# Side-chain edits in a nanobody against a KEOPS Pcc1-like subunit

The target was the KEOPS complex Pcc1-like subunit from Thermoplasmata.

Target sequence: MQAIFNLKFKSKEQAEIILKALSPEINKYIPKTKIEITQKEEDIILSITSSQISSLRAACNSYLRWIYTAISVSEIQQ

Starting nanobody, numbered sequentially along the chain: QVQLQESGGGLEQPGGSLRLSCATSGVVSGTLPAGWYRQAPGKQRELVATFNALGEIDYADFVEGRFTISRDNAKNTVYLQMNGLRPEDTAVYYCHAFLAPGNTRTFRHYWGQGTQVTVSS

The predicted pose of the binder on its target:
């Protein structure tokens, strides 16, 4: 089971800030779940694959919540 | 291709010491966010110690100052010095990294095969 999110940011610099803000989530273990994050200029592709639907849902919610928070913080500071 | 290889596990007595090593092979860029996790039978894998993406060290509360994470960037190797071992430290210990191979911008989680640490009186 897989979920893919294509996220477009205002700039390459904003995308880099968001990727670094995922550091707390990077250290979190989610069982039977594969996370791939690719940055291409101002785009971030978040790919989440899991053999368990509950783990997939948990991973999606966790990463997207952090991304939303990081976007909000980055827009206030600009 | 990135691979992680743990070593240094074994059988110890309470109060004893072990030093775990994790060698990273393959082409990687920058400072590695890497760490150690453990999994006891019937339990979830849990964080022991890590270097985060900013190079800061974080230890789980149960470590209580007994373990020290370190690294040798010239050898692409991460260490866990384990002192004051207790029976509850018995687990398979996994090396972990979240990194982009070579000059790619695709970050993935990499895990070693694990090394067994057994602490018994």
């Amino acid at each position: 089971m897989q979920a893919i999110f294509n996220l477009k940011f205002k700039s390459k610099e904003q995308a880099e800030i968001i990727l670094k803000a995922l550091s707390p989530e990077i250290n979190k273990y989610i069982p039977k779940t594969k996370i791939e994050i690719t940055q291409k200029e101002e785009d971030i592709i978040l790919s989440i694959t899991s053999s368990q639907i509950s783990s997939l849902r948990a991973a999606c919610n966790s990463y997207l919540r952090w991304i939303y928070t990081a976007i909000s913080v980055s827009e206030i500071q600009q | 291709q990135v691979q992680l290889q743990e070593s240094g596990g074994g059988l110890e007595q309470p109060g004893g010491s072990l030093r775990l090593s994790c060698a990273t092979s393959g082409v990687v860029s920058g400072t590695l966010p890497a760490g150690w996790y453990r999994q006891a039978p019937g339990k979830q894998r849990e964080l022991v110690a890590t270097f985060n993406a900013l190079g800061e060290i974080d230890y789980a509360d149960f470590v209580e100052g007994r373990f020290t994470i370190s690294r040798d960037n010239a050898k692409n190797t991460v260490y866990l010095q384990m002192n004051g071992l207790r029976p509850e430290d018995t687990a398979v210990y996994y090396c972990h990294a979240f990194l982009a191979p070579g000059n790619t911008r695709t970050f993935r989680h990499y895990w070693g095969q694990g090394t067994q640490v057994t602490v018994s009186s």

All structures and outcomes were computed predictions, and none was measured in a laboratory.

## Step 1: T106R

Binder Thr106, in CDR3, hydrogen-bonded to target Thr38. As a variant of the starting design, T106R was a weaker predicted binder and was discarded. No reliable pose emerged; a long, charged arginine may have fitted poorly where a short hydroxyl side chain met the target's strand.

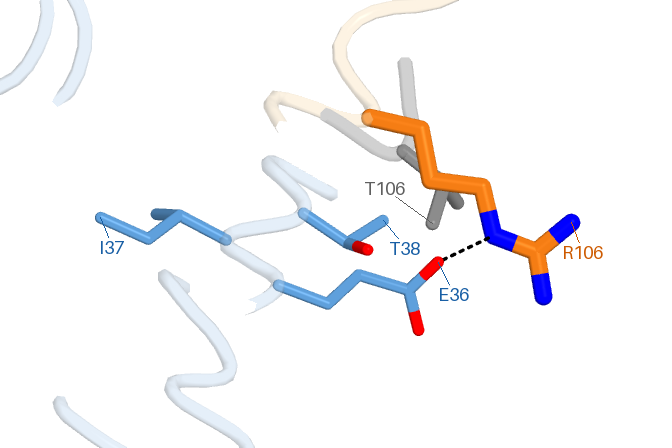
T106R near target Glu36, Ile37 and Thr38, with the old side chain gray, the new one orange and target residues blue. In every panel, a dashed line is a polar contact in that particular model; some don't hold up in repeat predictions, and the text doesn't count them.

## Step 2: A53V

Ala53, in the binder's CDR2, grazed target Ser23. Judged against the parent, still the starting design, A53V conferred diminished predicted binding and was dropped. Its placement was uncertain, perhaps because a branched side chain crowded this spot.

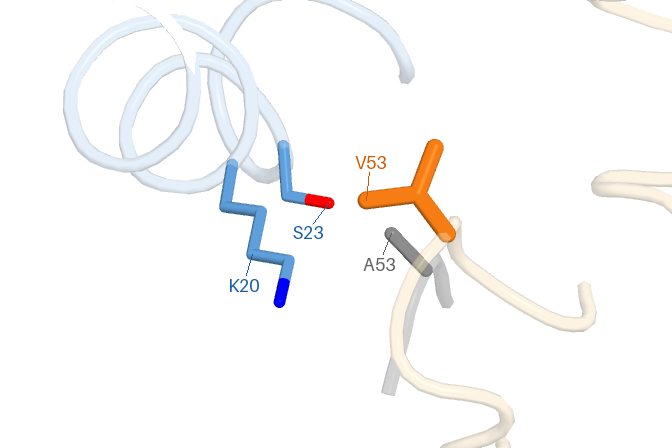
A53V beside target Lys20 and Ser23.

## Step 3: E56R/D58Y

Neither Glu56 nor Asp58 of CDR2 touched the target consistently. The predicted verdict on E56R/D58Y was favorable, and this design became the parent. Binder Tyr58 packed on target Pro24, while Arg56 found no stable partner. Aromatic rings pack well on proline, and removing two acids may have eased repulsion from target Glu25, but the edits' contributions could not be separated.

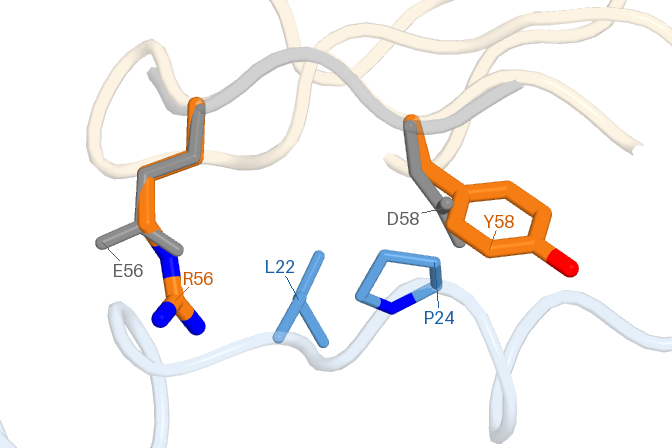
E56R/D58Y near target Leu22 and Pro24, with the old binder laid onto the new pose.

## Step 4: R108Y/H109N

In CDR3, Arg108 packed on and formed a salt bridge with target Glu36, while His109 lay against target Ile35 and hydrogen-bonded to Tyr63. With R108Y/H109N, the binder was expected to bind more strongly, and both edits were kept.

The pose shifted. Tyr108 lay across target Lys34 and Glu36, and Asn109 hydrogen-bonded to the backbone of target Thr33 and Ile35. Binder Leu32 also reached target Leu19. A flat ring over the strand and an amide along its backbone may together have outweighed the lost salt bridge.

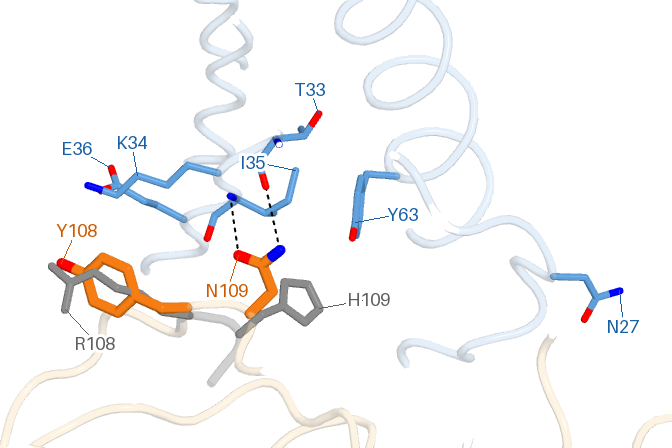
R108Y/H109N near target Thr33, Lys34, Ile35, Glu36 and Tyr63.

## Step 5: L32A/R105G

Leu32 of CDR1 packed on target Leu19, and Arg105 of CDR3 only brushed target residues Ile37 to Gln39. Predicted binding after L32A/R105G fell sharply, so the parent stood. The complex could not be placed reliably. Either a smaller hydrophobic contact or a more flexible CDR3 could have been responsible.

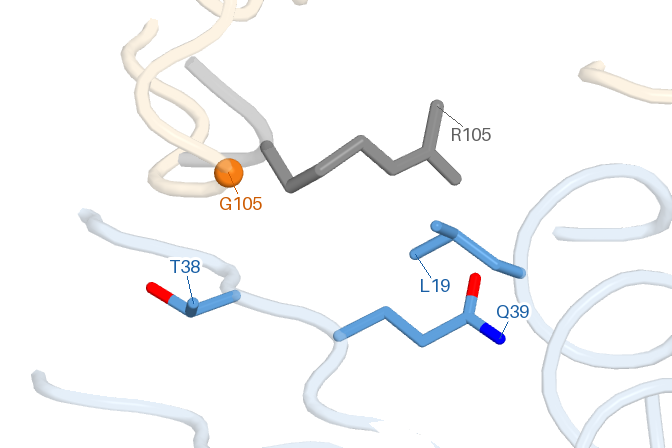
R105G near target Leu19, Thr38 and Gln39, with the variant laid onto the earlier design's pose.

## Step 6: L32E/R105K

The same binder residues, Leu32 on target Leu19 and Arg105 near Gln39, were changed in L32E/R105K. This variant was a far weaker predicted binder and was rejected. It had no dependable pose. Lysine preserved the charge at 105, casting suspicion on an acid facing a leucine, although neither edit was tested alone.

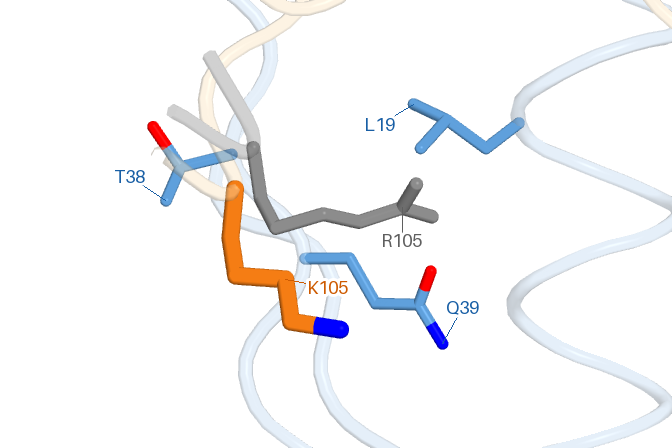
R105K near target Leu19, Thr38 and Gln39.

## Step 7: R105S/Y108H

R105S/Y108H replaced the lightly touching Arg105 and the binder tyrosine covering target Lys34 and Glu36. Against the parent, it conferred greatly diminished predicted binding and was set aside. The docking was unresolved. Both side chains became smaller, which plausibly left less surface against the strand.

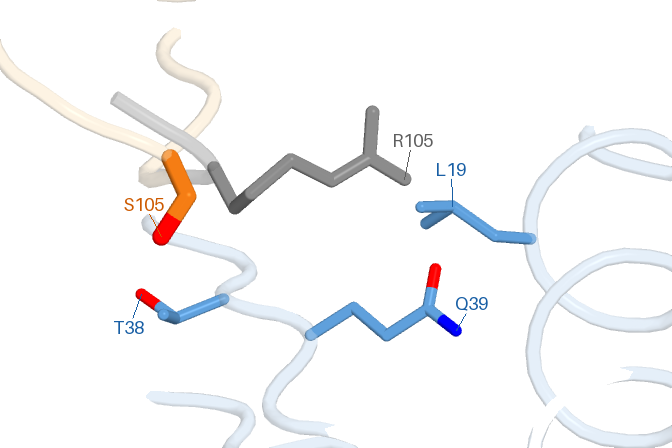
R105S near target Leu19, Thr38 and Gln39.

## Step 8: P33V

Pro33, in CDR1, rested on target Leu22 and Pro24. The computed verdict on P33V was strongly favorable, and the edit was carried forward.

Val33 packed on the helical target residue Trp66. Binder Asn52 and Arg56 gained contact with target Pro24, and Arg56 formed a salt bridge with Glu25, although binder Phe98 left target Ile35 and Tyr63. Valine probably supplied a compact hydrophobic partner for the tryptophan, and releasing proline's backbone constraint may have helped the neighboring CDR2 settle.

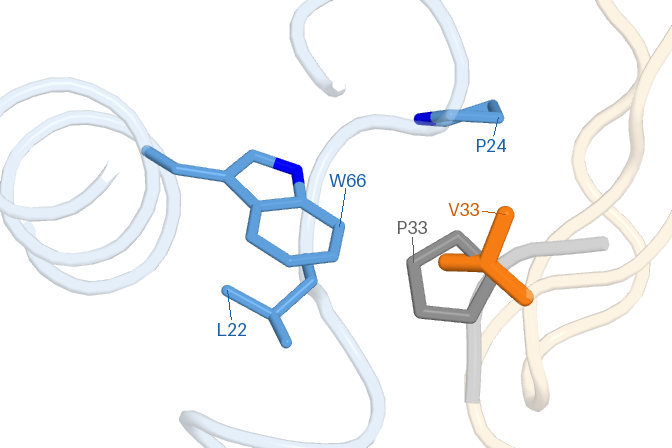
P33V near target Leu22, Pro24 and Trp66.

## Step 9: F98V

Phe98, in CDR3, packed on target Ile37 and Trp66. With F98V, the binder was expected to bind much less strongly, and phenylalanine was retained. Val98 made no lasting target contact, and binder Arg56 lost its packing on target Pro24. Valine was apparently too short to reach the two hydrophobic partners.

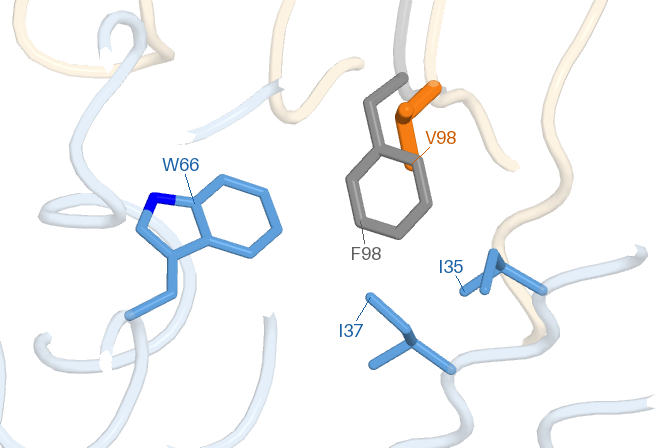
F98V near target Ile35, Ile37 and Trp66.

## Step 10: V33K/T106S

Binder Val33 touched target Trp66, and Thr106 hydrogen-bonded to target Thr38. Modelled binding after V33K/T106S was greatly reduced, and the parent was unchanged.

Ser106 preserved the hydrogen bond. Lys33 left Trp66 for target Leu22 and Asn27, hydrogen-bonding to the latter, while CDR2 lost packing on target Pro24 and Glu25. The lysine therefore seemed the likelier cause, though it was not isolated.

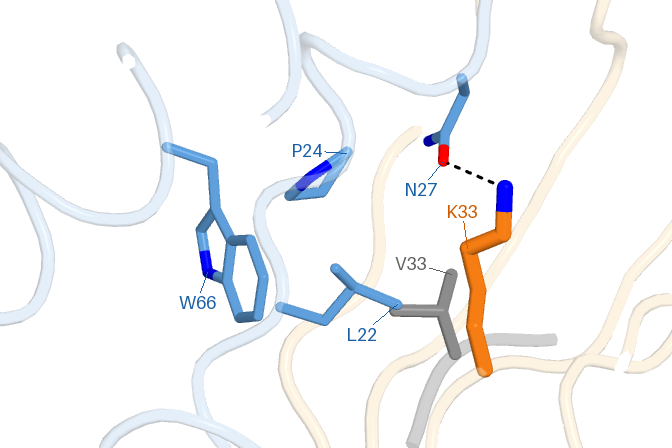
V33K near target Leu22, Pro24, Asn27 and Trp66.

## Step 11: A53S/Y108R

Binder Ala53 now packed on target Lys20, and Tyr108 on Lys34 and Glu36. A53S/Y108R was a much weaker predicted binder than the parent and was not kept.

Ser53 scarcely reached Lys20, while Arg108 restored the salt bridge to Glu36. The pose moved, and binder Arg45, Thr50 and Asn52 lost contacts with target Tyr29, Pro24 and Leu22, respectively. The ion pair apparently could not compensate for the disturbed fit.

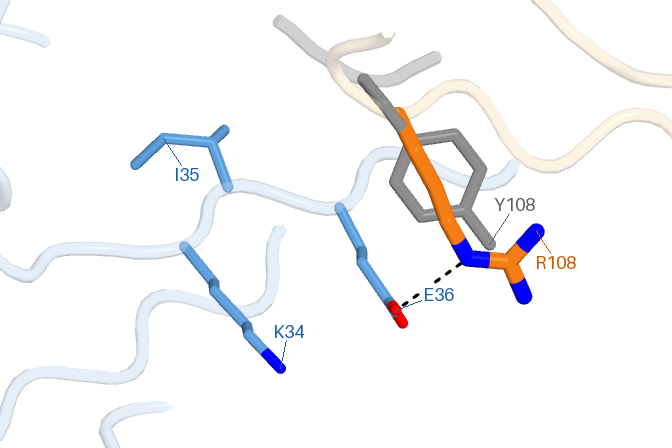
Y108R near target Lys34, Ile35 and Glu36.

## Step 12: F51L/Y58R

In CDR2, Phe51 skimmed target Pro24, and Tyr58 packed on Pro24 and Glu25. Relative to the parent, F51L/Y58R conferred diminished predicted binding and was dropped.

Leu51 made no consistent contact, and Arg58 touched only Pro24. Binder Arg56 lost its packing and its salt bridge to Glu25. An extra positive charge thus seemed a poor substitute for the ring, although F51L may also have contributed.

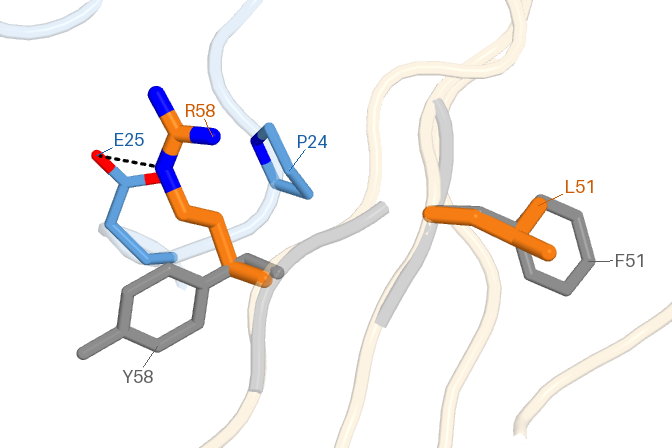
F51L/Y58R beside target Pro24 and Glu25.

## Step 13: R105W

In this parent, Arg105 packed on target Gln39 and hydrogen-bonded to it, including backbone to backbone. The predicted verdict on R105W was strongly unfavorable, so arginine stayed. No trustworthy pose was obtained. A bulky, rigid indole probably could not reproduce arginine's flexible polar contact.

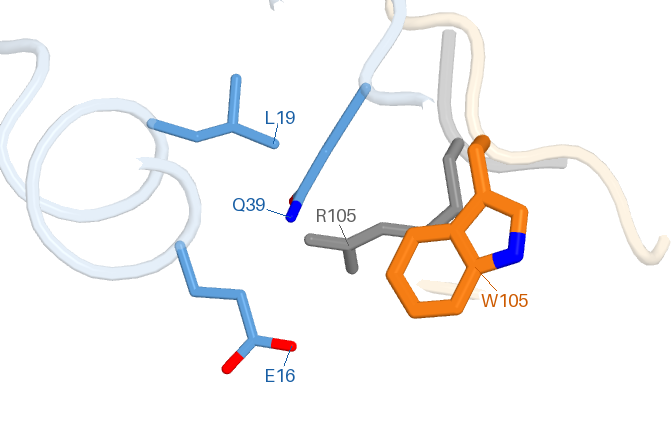
R105W near target Glu16, Leu19 and Gln39.

## Step 14: L32N/Y58P

Binder Leu32 contacted target Leu19, while Tyr58 covered target Pro24 and Glu25. With L32N/Y58P, the binder was expected to bind far less strongly, and the pair was discarded. Its position on the target was uncertain. Both packing side chains had been replaced, and proline may also have distorted the binder's strand.

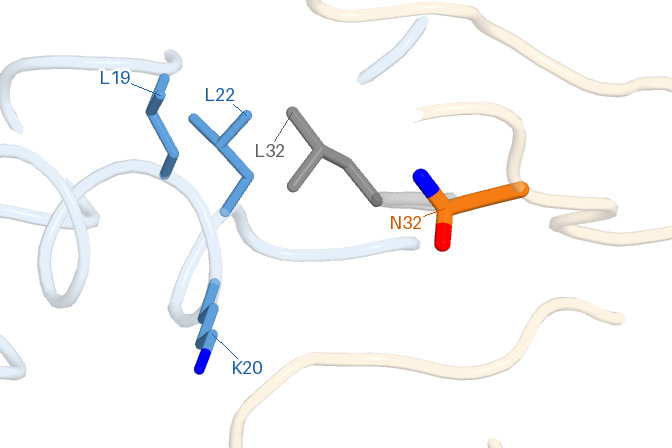
L32N near target Leu19, Lys20 and Leu22, with the variant laid onto the earlier design's pose.

## Step 15: L32G/F98I

L32G/F98I altered the binder residues facing target Leu19 and the Ile37–Trp66 pair. Predicted binding was greatly reduced, and neither edit was adopted. No convincing arrangement emerged. Glycine offered no side chain, and isoleucine, like valine earlier, may have lacked phenylalanine's reach.

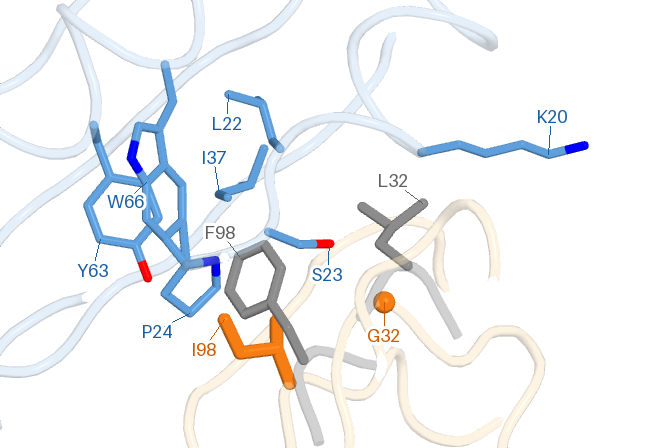
L32G/F98I near target Leu22, Pro24, Ile37 and Trp66.

## Step 16: L32Y/A53P

Binder Leu32 and Ala53 sat against the helical target residues Leu19 and Lys20, respectively. L32Y/A53P was a far weaker predicted binder, and the parent was retained. The pose remained undefined. Tyrosine may have been too large, or proline may have strained CDR2.

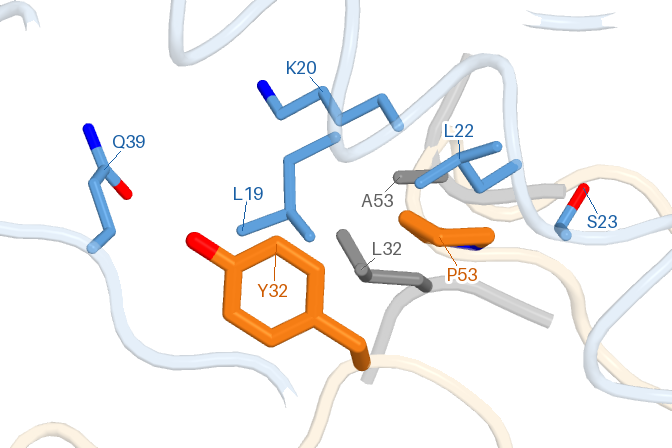
L32Y/A53P near target Leu19, Lys20, Leu22 and Ser23.

## Step 17: A34M

Ala34, in CDR1, had no persistent target contact. Judged against the parent, A34M conferred greatly diminished predicted binding and was rejected. No reliable complex was modelled, and the contacts did not explain why; methionine may have crowded the binder's own loops.

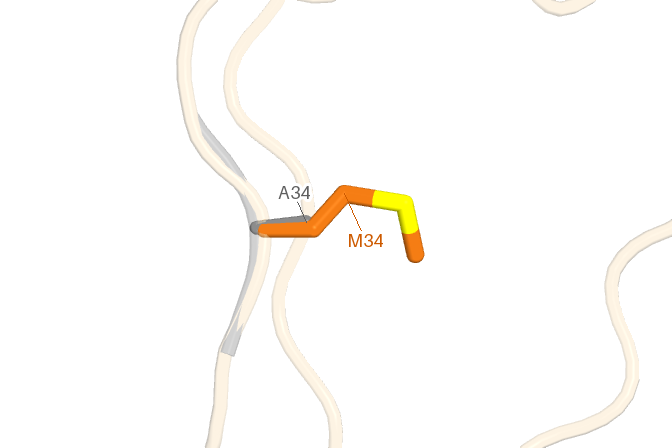
A34M, with the variant laid onto the earlier design's pose and no target residue close enough to be drawn.

## The resulting design and the target's preferences

The best design came from step 8 and carried P33V/E56R/D58Y/R108Y/H109N. Its interface was modelled with confidence, and its predicted binding far exceeded that of the starting design.

Final sequence: QVQLQESGGGLEQPGGSLRLSCATSGVVSGTLVAGWYRQAPGKQRELVATFNALGRIYYADFVEGRFTISRDNAKNTVYLQMNGLRPEDTAVYYCHAFLAPGNTRTFYNYWGQGTQVTVSS

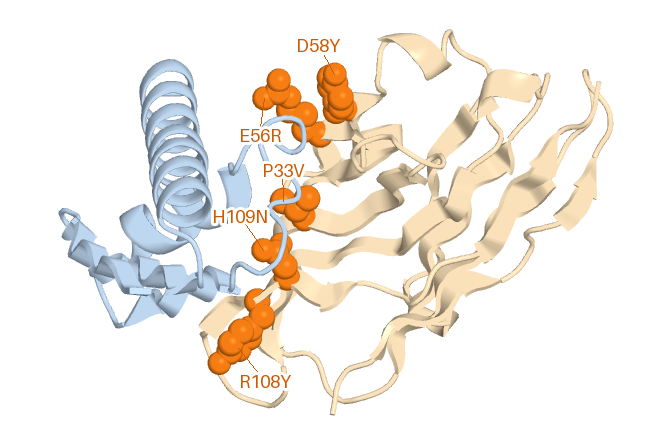
The whole final complex, with the target pale blue, the binder pale orange and side chains differing from the start as orange spheres.

The predictions favored hydrophobic side chains of matched size: a compact valine at binder position 33 against target Trp66, and phenylalanine at 98 spanning Ile37 and Trp66. The single edits at these positions gave the clearest evidence. Leucine at 32 appeared to suit target Leu19, though every replacement came with a second edit.

Along the target's strand, the favored CDR3 combined backbone hydrogen bonds to Ile37 and Gln39 with Arg105 on Gln39, the small hydroxyl side chain of Thr106 on Thr38, and Tyr108 across Lys34 and Glu36. Binder Asn109 finally hydrogen-bonded to target Tyr63. In CDR2, the predictions favored a small Ala53 against target Lys20, an aromatic Tyr58 over Pro24 and Glu25, and Arg56 paired with Glu25. Framework residues Tyr37, Arg45 and Trp111, never edited, packed on target Tyr29.

The predictions disfavored added bulk at binder positions 34, 53 and 106, tryptophan at 105, and shorter side chains at 98. Designs that replaced the packing residues at 32, 33, 58 or 108 with charged ones also fared worse, albeit always with an accompanying edit, even when a new hydrogen bond or salt bridge formed.